Client: Which surface of the target does this binder cover?

Consultant: A mostly helical face of ribosylnicotinamide kinase from Bacteroidota, where nonpolar side chains lie among charged ones, with loops at the edges.

Client: The target sequence is: MLKRVVIIGPESTGKSTLSADLAAYFGEPWVPEYAREYLNQRNGSYDYDDLLKIAEGQVISEDTLAASARNFLFCDTDLHVIKVWSEHKYGKVDPWITQQLKSRHYDAYILTGVDMPWEADPLREHPDPSMRAYFYGVYQQLLEDRGLPLLAVSGSSVARLEAAAAWLERQQSW

The starting design, a 73-residue minibinder, is: QTPEEARRSARRALEEVVRIGERYGIDPVIVEVFLKALAAYIMHAGADPERLAPLLEIIDAYFRGFAEYRRSQ

Structure prediction before any mutation:
Amino acid sequence: MLKRVVIIGPESTGKSTLSADLAAYFGEPWVPEYAREYLNQRNGSYDYDDLLKIAEGQVISEDTLAASARNFLFCDTDLHVIKVWSEHKYGKVDPWITQQLKSRHYDAYILTGVDMPWEADPLREHPDPSMRAYFYGVYQQLLEDRGLPLLAVSGSSVARLEAAAAWLERQQSW
Amino acid sequence: QTPEEARRSARRALEEVVRIGERYGIDPVIVEVFLKALAAYIMHAGADPERLAPLLEIIDAYFRGFAEYRRSQ
């Protein structure tokens, strides 16, 4: 049965690299973070209603690529990132996003540590490193509350891949 | 399926995504997301019409749902 594995964490923590590395390691597809592409086309400009469009695009991309997966689908983020983003910036979140979070099924989460060097990203609003620590705590709490398998990874991109791949291979409940 | 048949089948599927988007008045940015995702699917799994048809049904359902949600707001 297909297992959906979400890679989640603050900005500049190597989520996309790990997602792609896991996909290559297992011979499976991965779902890029749609927000990056969406914001590129708009030169980083967006409003509250754009967050719903980003969420819709993420869901479509995820479910379309799932059709090509055999055992794993590696997702660079899920709607938790958009929910946290919306709540932080606007103090609210579109009900469609919260309903999707309730109804969608994911099998495991990999939380990427903040020990990677910070790199400026013109598409992101939170450039300072202290906000990474804040968002890490927010994601950690949200994921622990869900009670699904959760692995925190740190270190080099190679160390993260090795830890994540080994952890996924050891999951006996698949 | 010959390479020519596969290319024709892929083109038809991508064109159908555009038509579905127009049917429901979907923002072209969202239509483009599915076009890229479908193209990625085709690169991995090929352009078999029998496998593509269910994906097009999924798109139709999503685009319809997106439009209905906005009307309910």

How should I read the comparisons?

Consultant: Every structure here, and every verdict on binding, is computed rather than measured. Each step makes one mutation in the running best and is compared with it. The binder meets the target mainly through its second and third helices.

Client: The first step is F66R. In the binder's third helix, F66 rests against the target's E56, I60 and W96. How does arginine do?

Consultant: The variant is expected to be a much weaker binder, and it has no reliable bound position from which to read contacts. Arginine could in principle pair with E56, but it probably cannot replace a flat nonpolar ring against I60 and W96.

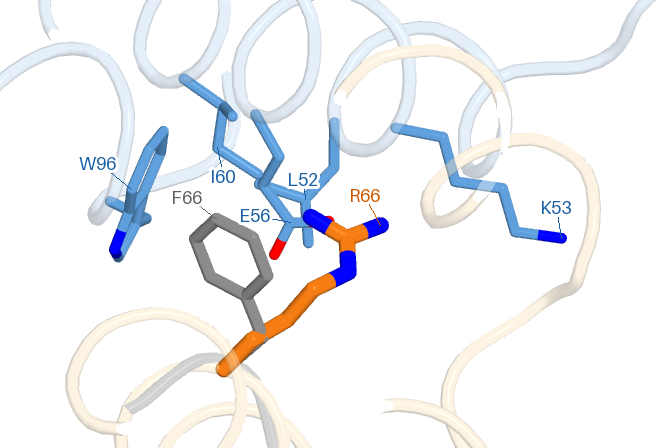
F66R laid onto the earlier design's pose, with the old side chain in gray, the new one in orange and target residues L52, K53, E56, I60 and W96 in blue. These views use one predicted model apiece and draw its polar contacts as dashes; some don't hold up in repeat predictions, and the text doesn't count them.

Client: What about F66Q, which puts an uncharged side chain beside the same three target residues?

Consultant: The predicted effect is strongly negative, again with no dependable placement. Charge alone therefore seems not to be the problem, since both replacements give up a broad hydrophobic surface.

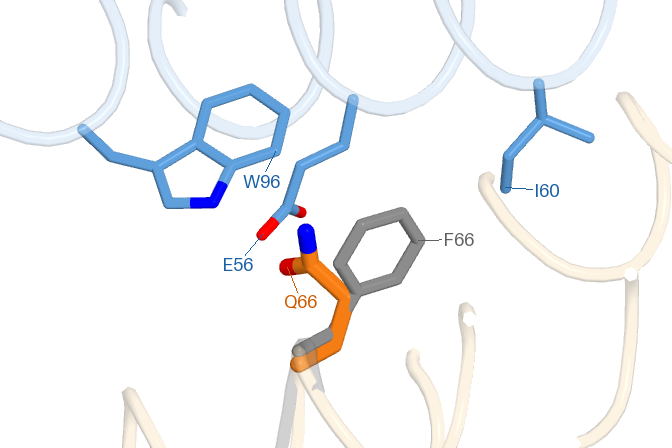
F66Q laid onto the earlier design's pose, beside target residues E56, I60 and W96.

Client: One helical turn away, the binder's Y62 lies against the target's V59 and D63 and hydrogen bonds to D63. What does Y62R do?

Consultant: It ranks far lower than the start, and how it would dock is uncertain. A salt bridge to D63 looks plausible on paper, but tyrosine probably suits this spot because it both covers V59 and holds a hydroxyl beside the carboxylate.

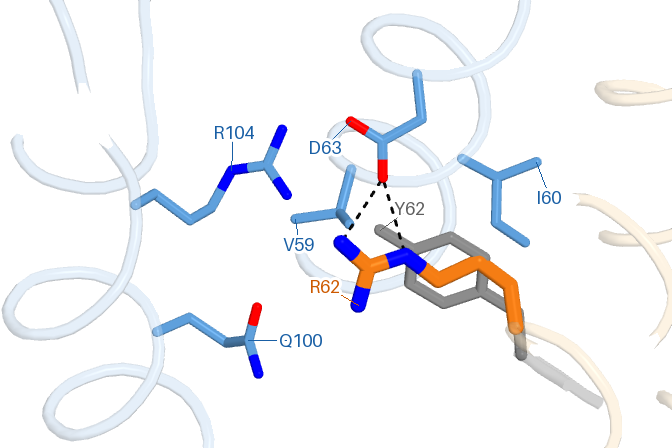
Y62R with target residues V59, I60, D63, Q100 and R104.

Client: F66H tries a different ring where phenylalanine meets the target's E56, I60 and W96. What follows?

Consultant: It is predicted to be very harmful, leaving no trustworthy model of the complex. Histidine is smaller and more polar than phenylalanine, which suggests that the site needs a large, mostly nonpolar ring.

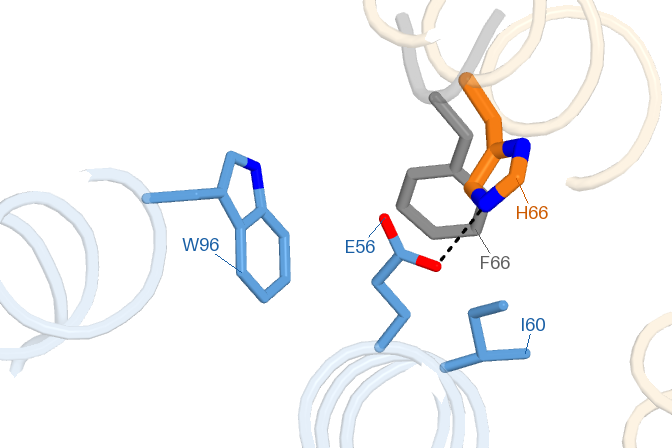
F66H with target residues E56, I60 and W96.

Client: In the binder's second helix, V33 sits against the target's Y34 and G57. How does V33N compare?

Consultant: Binding is expected to be far weaker, and the new contacts cannot be assigned. Glycine has no side chain, so G57 likely leaves a shallow hollow that valine fills. Asparagine would have to shed water there, perhaps without finding hydrogen bond partners.

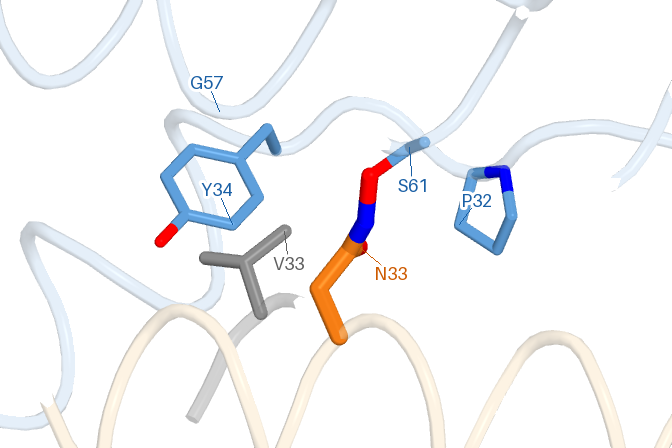
V33N with target residues P32, Y34, G57 and S61.

Client: I58, in the binder's third helix, has no consistent contact with the target. What happens with I58R?

Consultant: It ranks lower, with no clear docking arrangement. The contacts do not explain this, though isoleucine may support the binder's own fold.

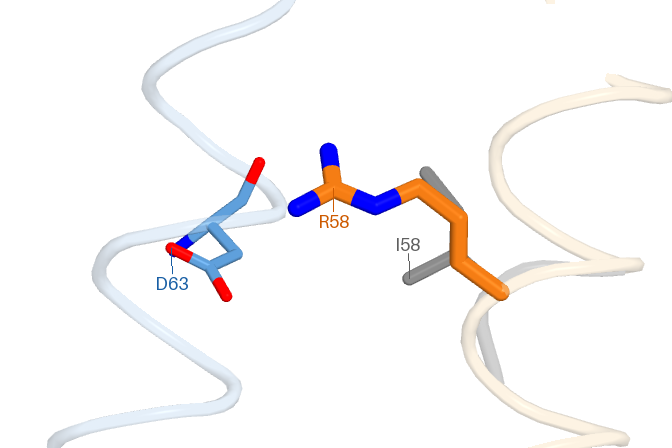
I58R laid onto the earlier design's pose, with target residue D63.

Client: And V29F? That valine, early in the binder's second helix, touches the target's Y38.

Consultant: The predicted effect is negative, and the variant cannot be placed with confidence. Phenylalanine might have stacked with Y38, but it may be too bulky for the space. The start remains the running best.

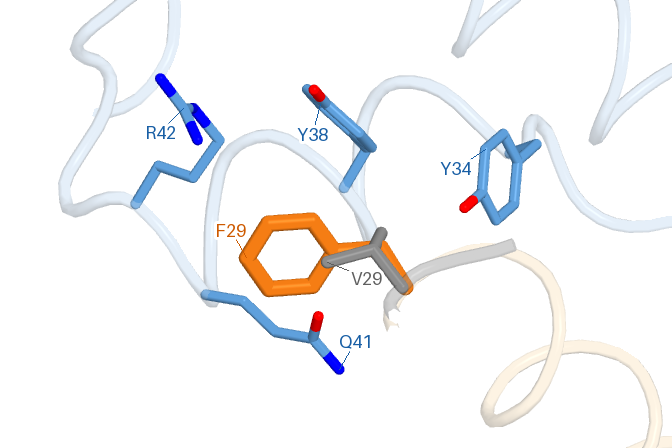
V29F with target residues Y34, Y38, Q41 and R42.

Client: Further along that helix, A40 only grazes the target's L65. What comes of A40Q?

Consultant: This variant is expected to be a much stronger binder and becomes the running best. Q40 settles against L65, and the binder's H44 gains contact with the target's loop residues E28 and P29. The longer side chain probably spans a gap that alanine leaves open, extending the interface toward that loop.

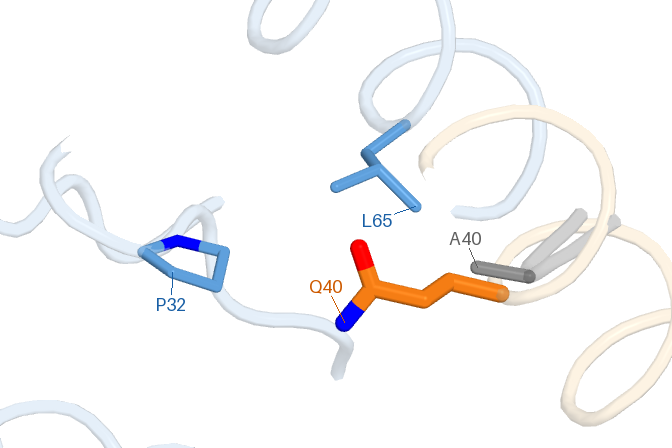
A40Q with target residues P32 and L65.

Client: With Q40 carried forward, the next step is L55Q. In the binder's third helix, L55 leans on the target's T64. How does it fare?

Consultant: It ranks far below the running best. Q55 makes only glancing contact with the target's T64 and A67, and the binder's H44 loses touch with E28. Leucine's branched hydrocarbon may help seat this end of the binder in a way that glutamine does not make up for.

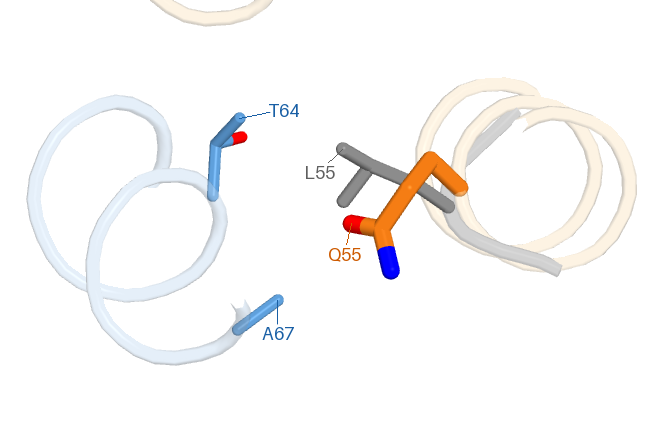
L55Q with target residues T64 and A67.

Client: Y62R comes up again, now alongside Q40. Here the tyrosine touches the target's V59, I60 and D63, with its hydrogen bond to D63. What is the verdict?

Consultant: The mutation is predicted to be very harmful here too, with no reliable bound position. Seeing this in two backgrounds strengthens the inference that arginine cannot stand in for this tyrosine.

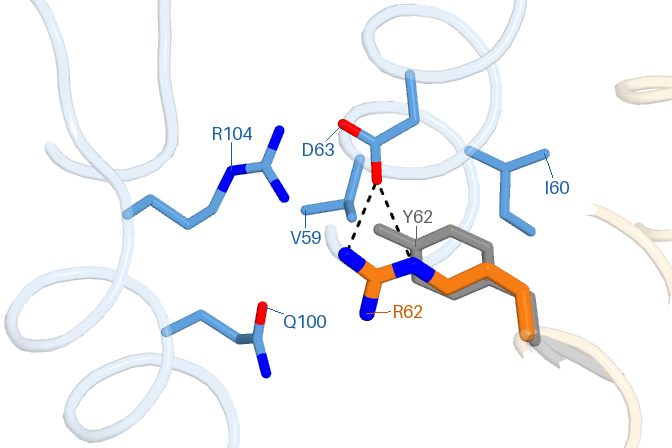
Y62R among target residues V59, I60, D63, Q100 and R104.

Client: F34, in the binder's second helix, presses against the target's I60 and T64. What does F34A do?

Consultant: The predicted effect is strongly positive, so A34 joins Q40 in the running best. The alanine hardly reaches I60, but the binder's Y62 gains a hydrogen bond to the target's R104. The ring may have been crowding the interface, so that removing it lets neighbouring residues settle. A side chain can touch the target without helping.

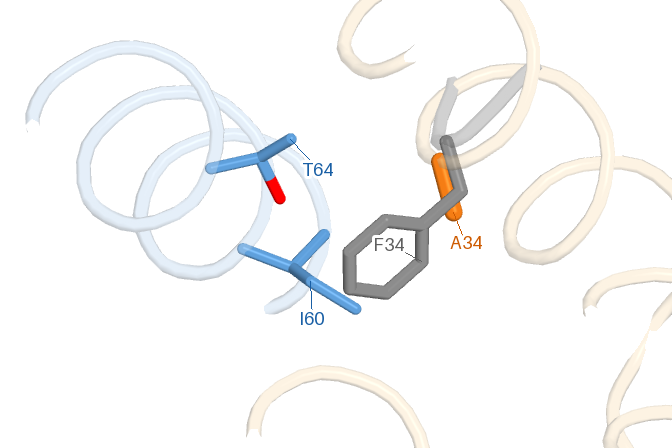
F34A with target residues I60 and T64.

Client: On that design, F66Y adds a hydroxyl to the ring that meets the target's E56, I60 and W96. Where does it rank?

Consultant: About level, so F66 stays. Y66 keeps those contacts and adds a hydrogen bond to the backbone of E56. This fits the idea that a large, mostly nonpolar ring is what matters, while the new bond may only repay the cost of taking the hydroxyl out of water.

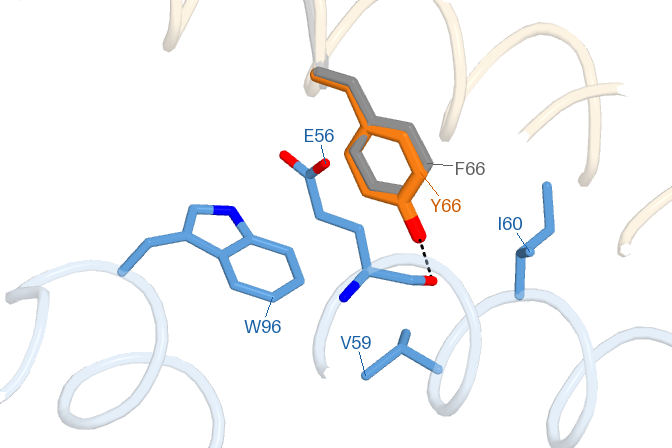
F66Y with target residues E56, V59, I60 and W96.

Client: Y69F is the reverse exchange. In the binder's third helix, Y69 contacts the target's L52, D94 and W96, and hydrogen bonds to D94 and the backbone of W96. What happens?

Consultant: The variant is expected to be a much weaker binder. F69 keeps only the packing against W96, and both hydrogen bonds vanish. Far away, the binder's H44 parts from the target's E28 and P29, and its A45 from S68. The hydroxyl therefore seems to help fix the orientation of the whole binder.

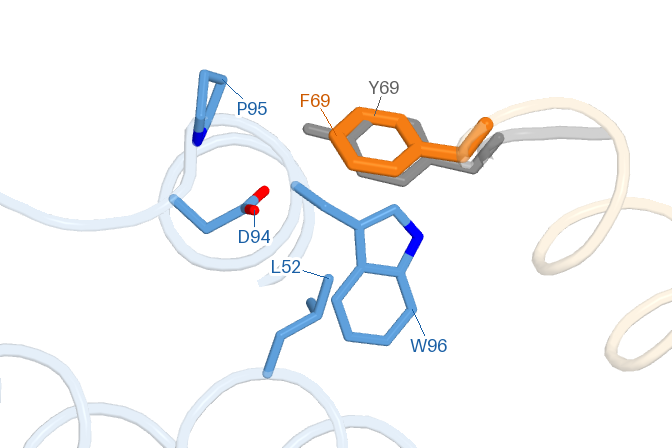
Y69F with target residues L52, D94, P95 and W96.

Client: Next door, the binder's R70 touches the target's L52 and forms a salt bridge with E56. What about R70W?

Consultant: It is predicted to be harmless but no gain, and R70 is kept. Tryptophan spreads over the target's D49, L52, K53 and E56 and hydrogen bonds to E56. The wider packing plausibly offsets the lost salt bridge.

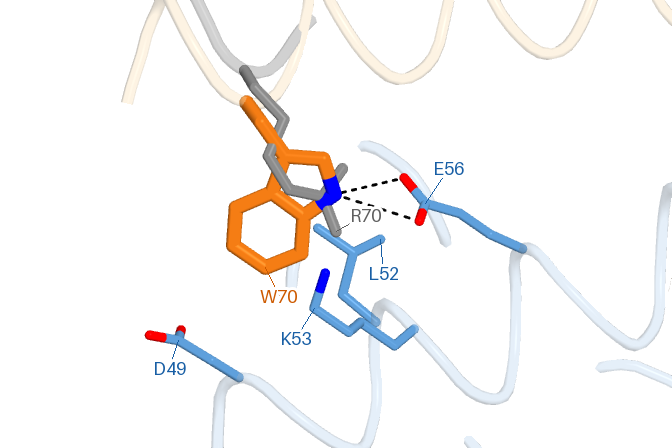
R70W with target residues D49, L52, K53 and E56.

Client: H44, late in the binder's second helix, lies against the target's E28, P29 and S68. How does H44V turn out?

Consultant: The predicted effect is neutral, leaving the running best unchanged. V44 touches only S68, while the binder's A45 loses S68 and its L55 loses the target's T64. These peripheral contacts apparently count for little, so the loss of H44 contacts in earlier steps may be a symptom more than a cause.

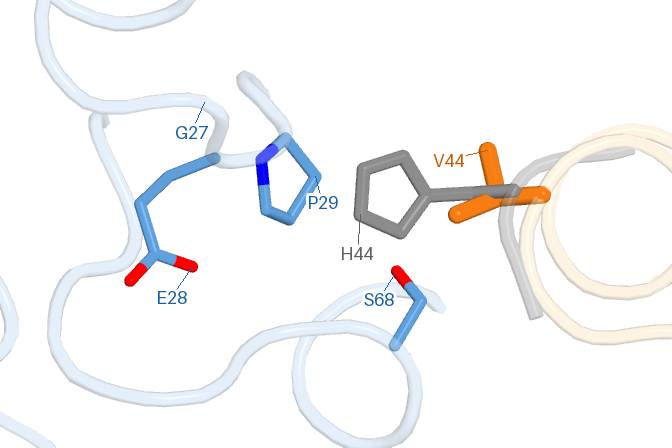
H44V with target residues G27, E28, P29 and S68.

Client: In the running best, L55 rests on the target's T64 and A67. What does L55R bring?

Consultant: It ranks about the same and is not carried forward. R55 keeps contact with A67 and hydrogen bonds to the target's backbone at D63 and T64. The binder's L38 gains contact with T64, while its H44 loses E28. Unlike glutamine in the earlier background, arginine may reach far enough to trade packing for hydrogen bonds.

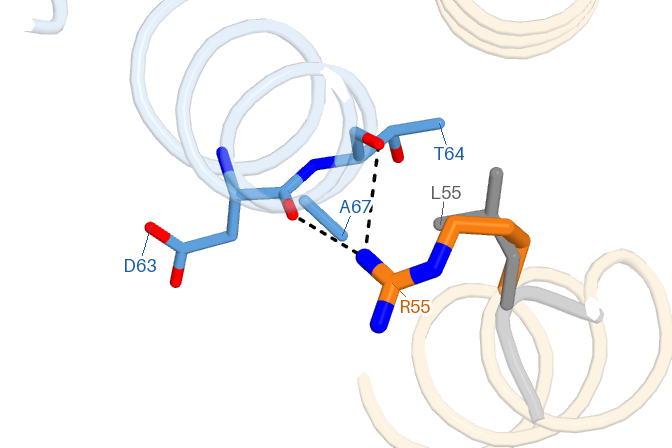
L55R with target residues D63, T64 and A67.

Client: L38, in the binder's second helix, just brushes the target's T64. What is the effect of L38S?

Consultant: Predicted binding is essentially unchanged, so L38 stays. Serine also only skims T64. The binder's Y41 gains contact with T64, while its V33 loses G57 and its L55 loses T64 and A67. Position 38 probably contributes little directly.

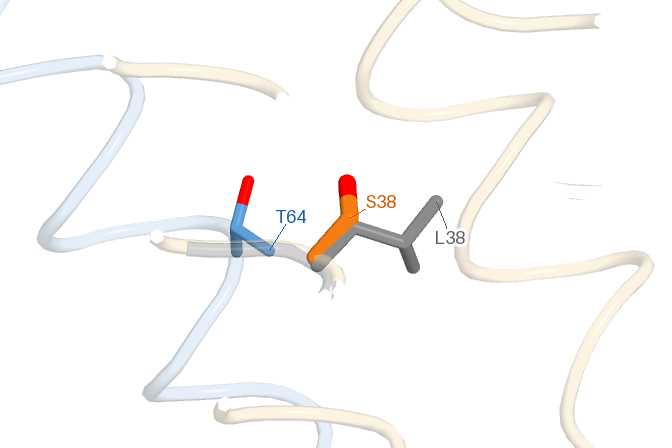
L38S with target residue T64.

Client: Which design comes out on top?

Consultant: The one carrying A40Q and F34A, which ranks far higher than the start and has a confidently predicted interface. Its sequence is: QTPEEARRSARRALEEVVRIGERYGIDPVIVEVALKALAQYIMHAGADPERLAPLLEIIDAYFRGFAEYRRSQ

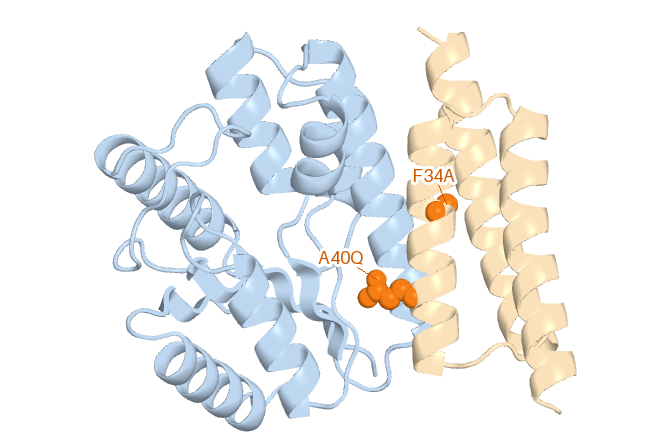
The whole final complex, with the target in pale blue, the binder in pale orange and the side chains changed by F34A and A40Q as orange spheres.

Client: So what does this target want from a binder?

Consultant: The predictions favor a row of aromatic residues on the binder's third helix. They call for tyrosine at 62, covering the target's V59 and I60 and bonding to D63 and R104; phenylalanine or tyrosine at 66, against I60 and W96; and tyrosine at 69, with its hydroxyl reaching D94 and the W96 backbone.

On the second helix, they favor compact nonpolar residues: valine at 29 and 33, and alanine at 34. Position 40 benefits from the reach of glutamine, which in the final model lies against the target's L65 and hydrogen bonds to the backbone of W30. There is more freedom at binder positions 38, 44 and 70, each of which tolerates the one replacement tried, and 55 accepts leucine or arginine.

The predictions argue against arginine, glutamine or histidine at 66, arginine at 58 or 62, asparagine at 33, glutamine at 55, phenylalanine at 29 or 34, and removing the hydroxyl at 69.